# Designing a nanobody against a DUF3297 family protein

The target was a DUF3297 family protein from a Betaproteobacteria bacterium.

Target sequence: MTEPTEKPALPDHLSADPRSPHHHPAIFEHDIGIRLNDKERNDVEEYCISEGWVKVPVGNSRDRKGNPLTIKLKGKVEAYYR

Starting nanobody, numbered sequentially along the chain: QVQLQESGGGLVQAGGSLRLSCAASGSSFRIGNMGWYRQAPGKQRELVAAILDGGETHYANSVKGRFTISRDNAANTVYLQMNSLKPEDTAVYYCNVDVRLRGLGHEDYWGQGTQVTVSS

Folding the sequences together gives this model.
């Protein structure tokens, strides 16, 4: 379980929104993958492993903060470095 | 460096059908969500249909039951089957493709548009 410090452990909760408290810039220097129910998804904007959900965008509509409007999909979530 | 090639537009009589295609090409990219938008003269661009990476679909109310979006992930291609076309469907149709960057980042790409004209 000892990984190099330049590739931080993937957190339980991660967001692509740089204003989110769950945003971690060091992680985004690397390529990561997300699976929902054992299937790769390339549309994840935010995940939480312990709560078992991902947020994915629907179209290119935006909320009042300028972020994509998303829907929450529930299931088994895995995150990994590619 | 993603390039989108739309095809399938044209002139059709009301009640007819058309099938639009949009193929994405390039190197080292992963496609997330794909969709079709349209813009009629003097109107804002509107979402017609979207298909998510997991296959979930969403439609504008004006096209539900008449249009079907689908995708072929092996070919990086999205399709729009347009049935029971009405003159109100006349517009330029744009393909939109969401490409995943590092982390959870993404970049949207747009096709150049294909004209659909429905005459009565």

All structures and binding outcomes described here were computed predictions, not measurements.

## The loops around target Asp31 and Asn42

The first variant put glutamine in place of the nanobody's Arg30 and tyrosine in place of Gly103. In CDR1, Arg30 had formed a salt bridge with target Asp31, while in CDR3, Gly103 had shared a backbone hydrogen bond with target His30. The variant ranked lower than the starting design, which remained the baseline. No reliable pose emerged, so the lost charge and the added bulk were both possible causes.

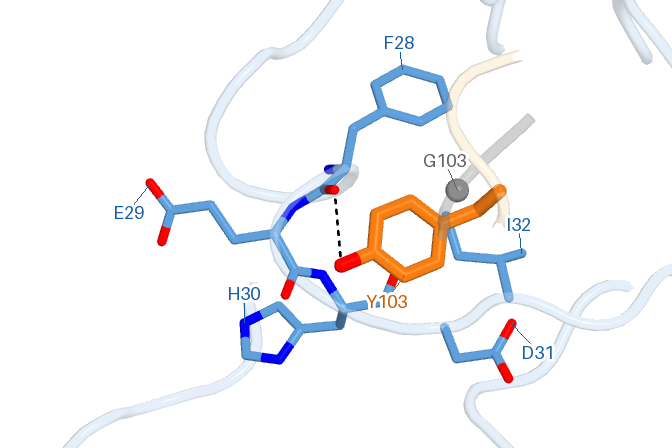
Tyrosine in place of Gly103 near target Phe28, His30 and Asp31, with the old side chain gray, the new one orange and the target's residues blue. Throughout, dashed lines are the polar contacts of just the one model drawn; a bond that most other predictions lack is treated as absent in the text.

Next came tyrosine in place of Gly32 and lysine in place of Asn33, both in CDR1. Gly32 had grazed target Asn42 and Asp43, and Asn33 had rested on Asp43 while hydrogen bonding to the backbone of target Pro57. This pair ranked lower, with no dependable placement. Lysine might seem suited to a neighboring aspartate, but it may have been too long to preserve the backbone bond.

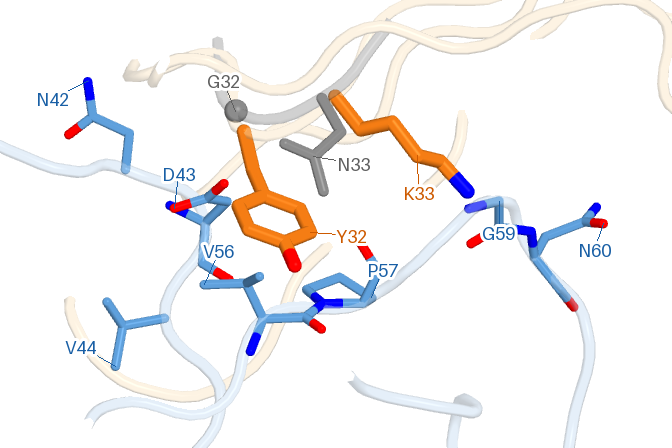
Lysine in place of Asn33 and tyrosine in place of Gly32, overlaid on the baseline pose beside target Asn42, Asp43 and Pro57.

Lysine in place of Arg30 and aspartate in place of Asn33 altered the partners of target Asp31 and Asp43 together. The design ranked far lower, and its binding mode was unresolved. Although both mutations looked conservative, aspartate lacks the amide that can donate a hydrogen bond, and its charge could have repelled target Asp43.

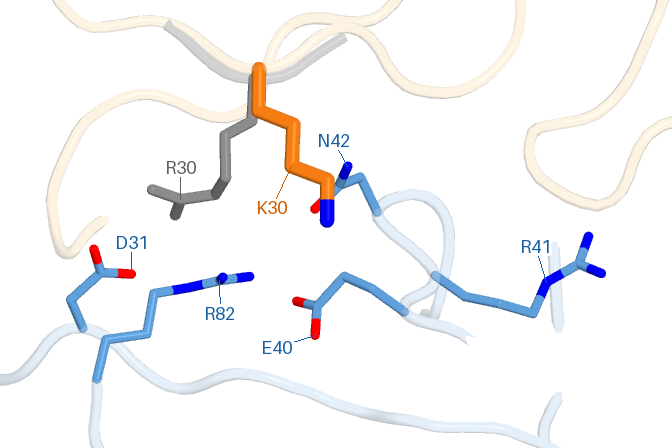
Lysine in place of Arg30, overlaid on the baseline pose near target Asp31, Asn42 and Arg82.

Threonine in place of Gly54, in CDR2, was paired with isoleucine in place of Arg102, in CDR3. The glycine had only brushed target Arg41; the arginine had bonded to the backbone of target Glu29 and lain against His30. The result ranked lower and yielded no trustworthy contacts to explain why. Both new residues branch close to the backbone, which can restrict a loop.

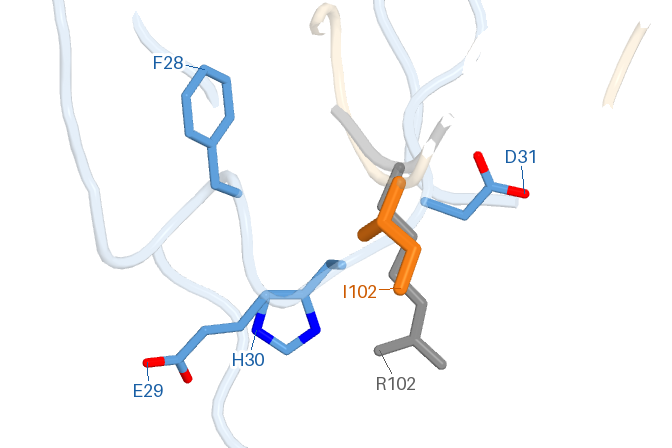
Isoleucine in place of Arg102, beside target Glu29, His30 and Asp31.

Another variant carried proline in place of Gly32 and leucine in place of Gly54, two residues at the fringe of the target's Arg41 to Asp43 stretch. It ranked lower, without a settled pose. Glycine permits backbone angles that other residues resist, so these positions may have mattered for loop shape despite touching so little.

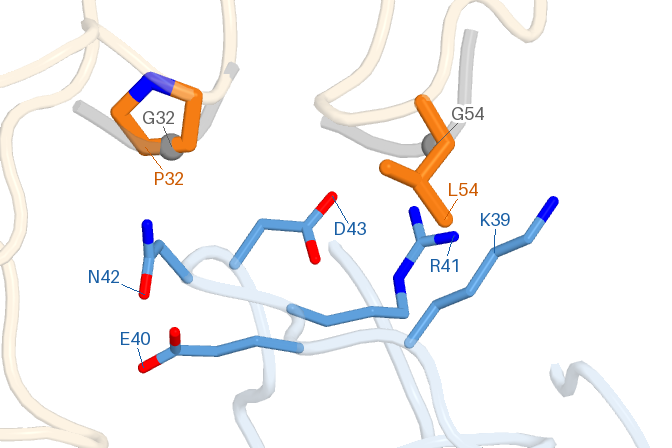
Leucine in place of Gly54 and proline in place of Gly32, near target Arg41, Asn42 and Asp43.

## CDR3 and the surface around target Phe28

Lysine in place of Arg100 came with serine in place of Gly103, the backbone partner of target His30. Arg100 had hydrogen bonded to the backbone at target Asn42 and Val44 and formed a salt bridge with Glu45. The variant ranked lower and could not be placed with confidence. Lysine kept the charge, but probably could not reproduce the spread of hydrogen bonds offered by arginine's broad, flat tip.

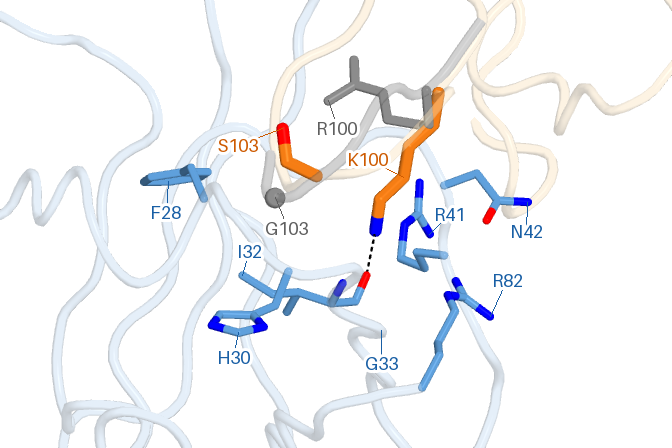
Lysine in place of Arg100 and serine in place of Gly103, with target His30, Ile32 and Asn42.

The same two positions then received serine in place of Arg100 and histidine in place of Gly103. This combination also ranked lower, with an uncertain pose. Serine had neither arginine's reach nor its charge, although the simultaneous loss of glycine prevented a firm attribution.

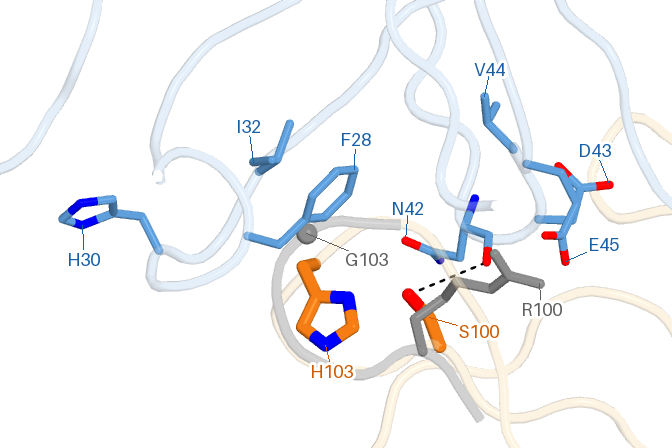
Serine in place of Arg100 and histidine in place of Gly103, with target His30, Asn42, Val44 and Glu45.

Glutamine in place of Gly103 was combined with phenylalanine in place of Leu104. Beside the glycine's bond to target His30, the leucine had nestled into a largely hydrophobic patch of target Leu14, Ser15, Ala16, Phe28, Ile32 and Ile34. The design ranked about level with the baseline and was not adopted. Gln103 made a backbone hydrogen bond with target Asp31 and packed against Ile32, whereas Phe104 lay only against Phe28. The nanobody's His106 also lost its hydrogen bond to target Glu45. The glutamine's new contacts may have offset these losses.

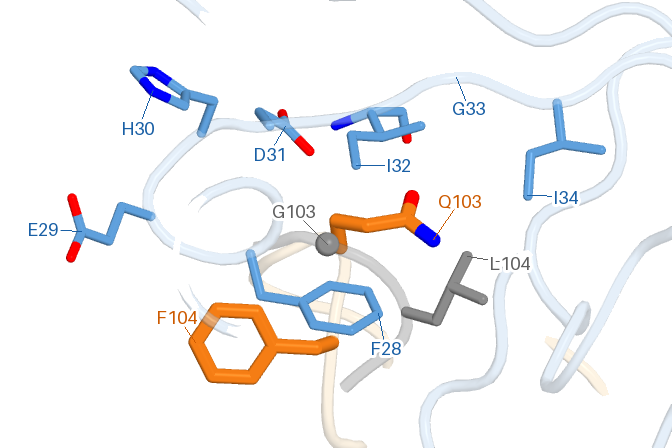
Phenylalanine in place of Leu104 and glutamine in place of Gly103, with target Phe28, Asp31 and Ile32.

The next mutations were glutamine in place of Asp53 and valine in place of Leu104. Asp53, in CDR2, had hydrogen bonded to the backbone of target Asn42 and, through its own backbone, to Asp43; Leu104 had occupied the hydrophobic patch. The pair ranked lower, and no credible complex was obtained. Removing a negative charge near target Asp43 might have seemed helpful, but glutamine may have overshot the backbone bond, or valine underfilled the patch.

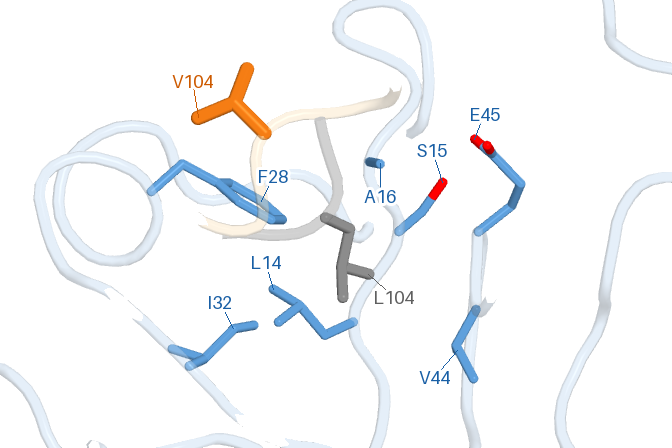
Valine in place of Leu104, facing target Leu14, Ala16, Phe28 and Ile32.

## The surface around target Glu45 and Pro57

One variant introduced leucine in place of Arg102 and arginine in place of His106. The old residues had hydrogen bonded to the backbone of target Glu29 and to Glu45, respectively. It ranked far higher and became the baseline, carrying both mutations forward. Leu102 lay along target Glu29, His30 and Asp31, while Arg106 formed a salt bridge with Glu45 and packed against Pro57. Broader packing at either site could have explained the gain. Isoleucine at position 102 had appeared in a lower-ranking variant, so side-chain shape or its companion mutation presumably mattered.

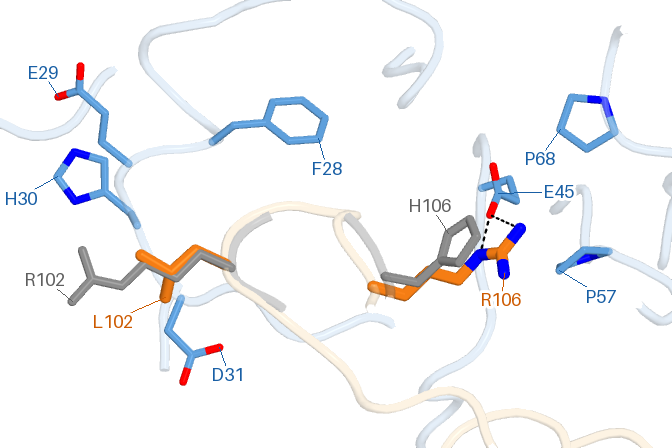
Leucine in place of Arg102 and arginine in place of His106, with target Glu29, His30, Asp31, Glu45 and Pro57.

Glycine in place of Asn96, which had skimmed target Asn60, was then tested with lysine in place of Leu104, the occupant of the hydrophobic patch. The variant ranked far lower than the new baseline and had no reliable pose. Burying a charge among nonpolar side chains is costly, making lysine the likelier cause.

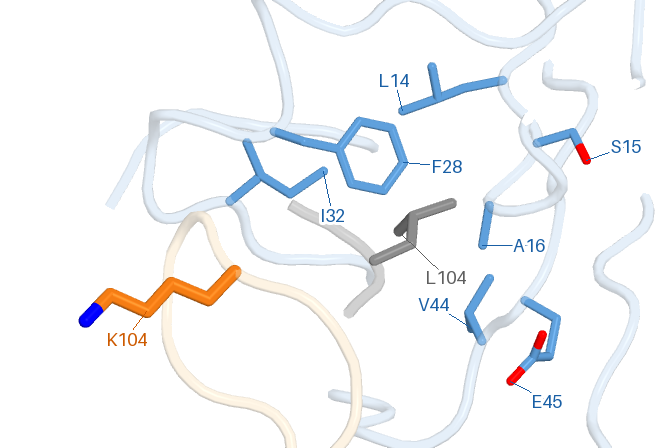
Lysine in place of Leu104, overlaid on the baseline pose near target Leu14, Phe28 and Ile32.

Phenylalanine in place of His58, in CDR2, accompanied leucine in place of Arg106. His58 had rested on target Val58, and Arg106 had contacted target Glu45 and Pro57. This design ranked higher, and both mutations joined the baseline. Phe58 reached target Ile71 as well as Val58, and Leu106 packed against target Asp43, Glu45 and Pro57. The nanobody's Leu104 also gained contact with target Glu45 and Tyr47. Together, the added packing apparently outweighed the lost salt bridge.

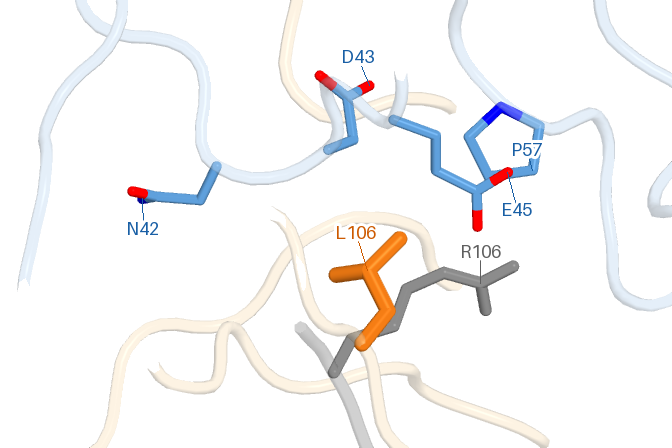
Leucine in place of Arg106, beside target Asp43, Glu45 and Pro57.

The following variant had threonine in place of Ile31, which had lightly touched target Asn42, and arginine in place of Leu106, which had covered target Asp43, Glu45 and Pro57. It ranked far lower. Thr31 made a backbone hydrogen bond with Asn42, but Arg106 now bonded to target Asn60 and approached the like-charged Arg62 instead of pairing with Glu45. The nanobody's Asp53 also lost its backbone bond to target Asp43. Since arginine had served well at position 106 before, its effect seemed to depend on the rest of the design.

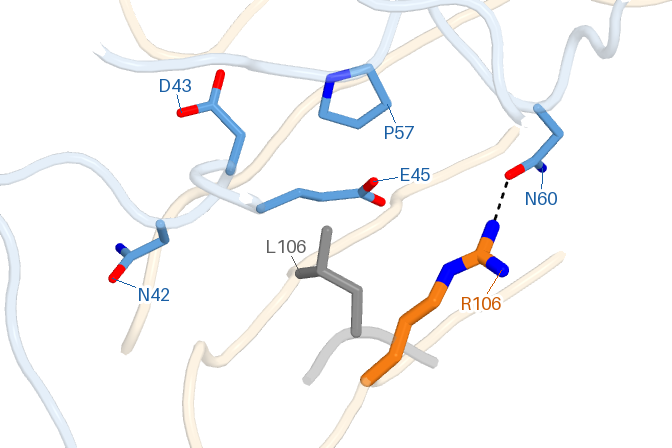
Arginine in place of Leu106, with target Glu45, Pro57 and Asn60.

## The hydrophobic patch and the surrounding loops

Aspartate in place of Ile31 and arginine in place of Gly54 brought charges to positions that had grazed target Asn42 and Arg41. The design ranked far lower, with no convincing pose. The new arginine may have repelled target Arg41, or the isoleucine may have been needed to support CDR1.

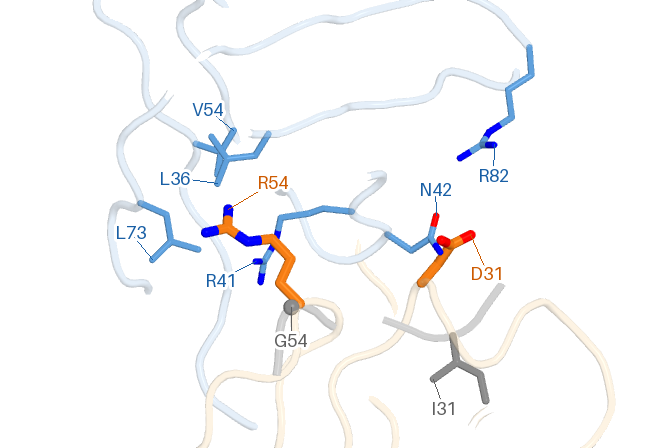
Arginine in place of Gly54 and aspartate in place of Ile31, overlaid on the baseline pose near target Arg41 and Asn42.

Tyrosine in place of Gly32, beside target Asn42 and Asp43, was next paired with phenylalanine in place of Leu104, whose contacts now extended from target Leu14 to Tyr47. The pair ranked far lower and left the pose undetermined. Phenylalanine had once been tolerated alongside Gln103, whereas every variant lacking Gly32 had lost ground, which cast suspicion on the tyrosine without isolating it.

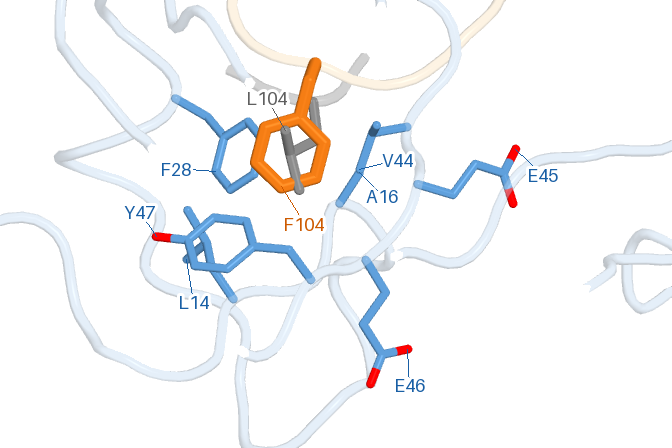
Phenylalanine in place of Leu104, near target Leu14, Phe28 and Tyr47.

In CDR2, glutamate in place of Asp53 came with leucine in place of Phe58. The aspartate had bonded to target Asn42 and Asp43, and the ring had spanned target Val58 and Ile71. This variant ranked far lower, again without a dependable complex. Like glutamine earlier, glutamate may have been too long for position 53, and leucine may have covered less of the nonpolar surface.

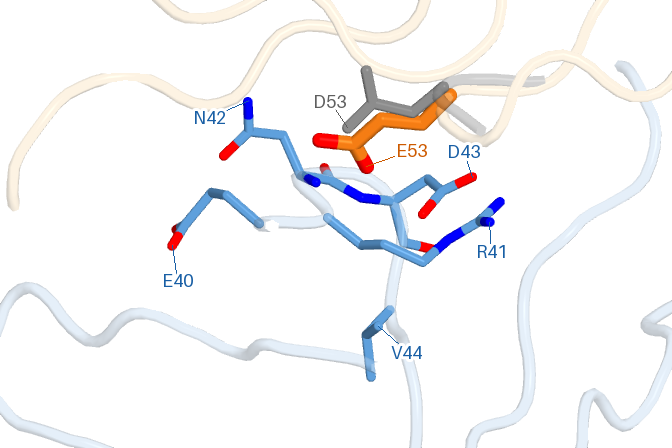
Glutamate in place of Asp53, overlaid on the baseline pose beside target Asn42 and Asp43.

Isoleucine in place of Leu104 and phenylalanine in place of Gly105 changed the patch's occupant and a neighbor that had just brushed target Phe28. The result ranked far lower. Phe105 packed against target Ala16, His23 and Phe28, but Ile104 missed Ile32 and Tyr47, and the nanobody's Arg100 traded its backbone partner at target Val44 for Ile32. The added ring may have come at the cost of a distorted CDR3.

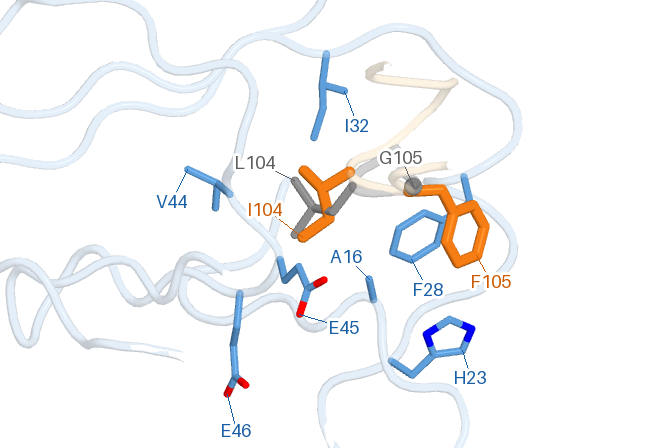
Isoleucine in place of Leu104 and phenylalanine in place of Gly105, with target Ala16, His23, Phe28 and Ile32.

Serine in place of Asn96, at the edge of target Asn60, was combined with alanine in place of Gly103, the backbone partner of target His30. The design ranked far lower. Ser96 gained a hydrogen bond to Asn60, while the nanobody's Tyr37 lost one. Ala103 merely grazed target Phe28, without the His30 bond, and Leu102 left target Glu29 and His30. The loop seemed to have lifted away without the compensating contacts that glutamine had supplied.

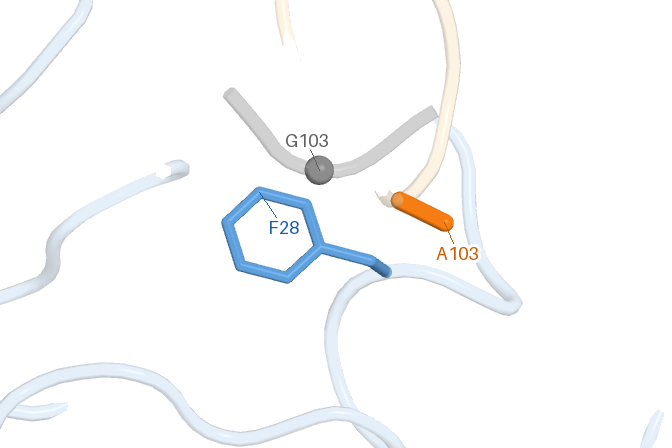
Alanine in place of Gly103 near target Phe28, with the earlier nanobody overlaid on the new pose.

Phenylalanine in place of Leu52, which had packed against target Ile71 from CDR2, was tested with phenylalanine in place of Leu104 in the hydrophobic patch. This variant ranked far lower. Phe52 contacted target Val56, Val58 and Ile71, but the nanobody's Phe58 lost Ile71, and its Asn33 and Tyr37 lost packing against target Asp43 and Asn60. Phe104 retained most of the patch, though not Ile32. The larger rings may have crowded out established contacts.

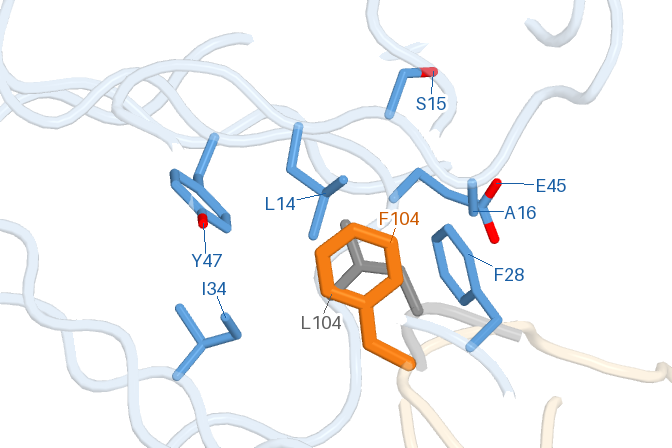
Phenylalanine in place of Leu104, with target Leu14, Phe28, Ile34 and Tyr47.

## The whole interface

The best design carried phenylalanine in place of His58, leucine in place of Arg102 and leucine in place of His106. It ranked far higher than the starting nanobody, and its interface was predicted with moderate confidence.

Final sequence: QVQLQESGGGLVQAGGSLRLSCAASGSSFRIGNMGWYRQAPGKQRELVAAILDGGETFYANSVKGRFTISRDNAANTVYLQMNSLKPEDTAVYYCNVDVRLLGLGLEDYWGQGTQVTVSS

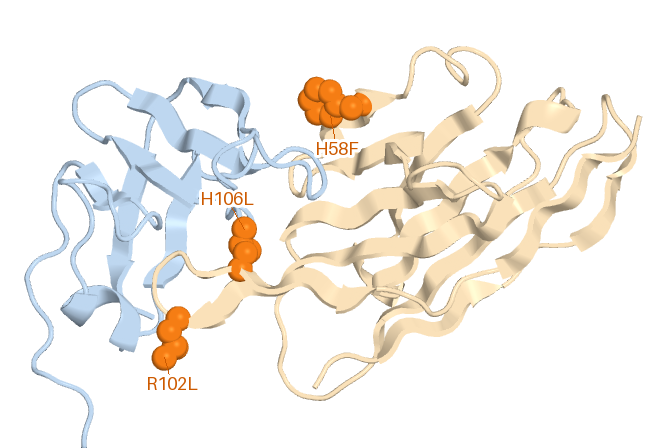
The final complex, with the target pale blue, the nanobody pale orange and the side chains that differ from the start shown as orange spheres.

Because mutations always came in pairs, preferences at single positions remained inferences. The predictions favored leucines in CDR3: Leu104 in the hydrophobic patch around target Phe28, Leu102 along target Glu29 to Asp31, and Leu106 against target Glu45 and Pro57. In CDR2, they favored Leu52 beside an aromatic Phe58, together covering target Val58 and Ile71.

Around this packing, the modelled interface relied on polar side chains of suitable length. The nanobody's Arg100 and Asp53 bonded to the target backbone around Asn42, and its Asn33 and Tyr37 did so at target Pro57 and Asn60. Its Arg30 and Glu56 formed salt bridges with target Asp31 and Arg41, respectively.

The predictions argued against replacing the nanobody's Ile31 or its glycines at 32, 54 and 105, and Gly103 was usually best left alone. They also disfavored charge or altered shape at position 104, longer side chains at 53, and added bulk that displaced existing contacts.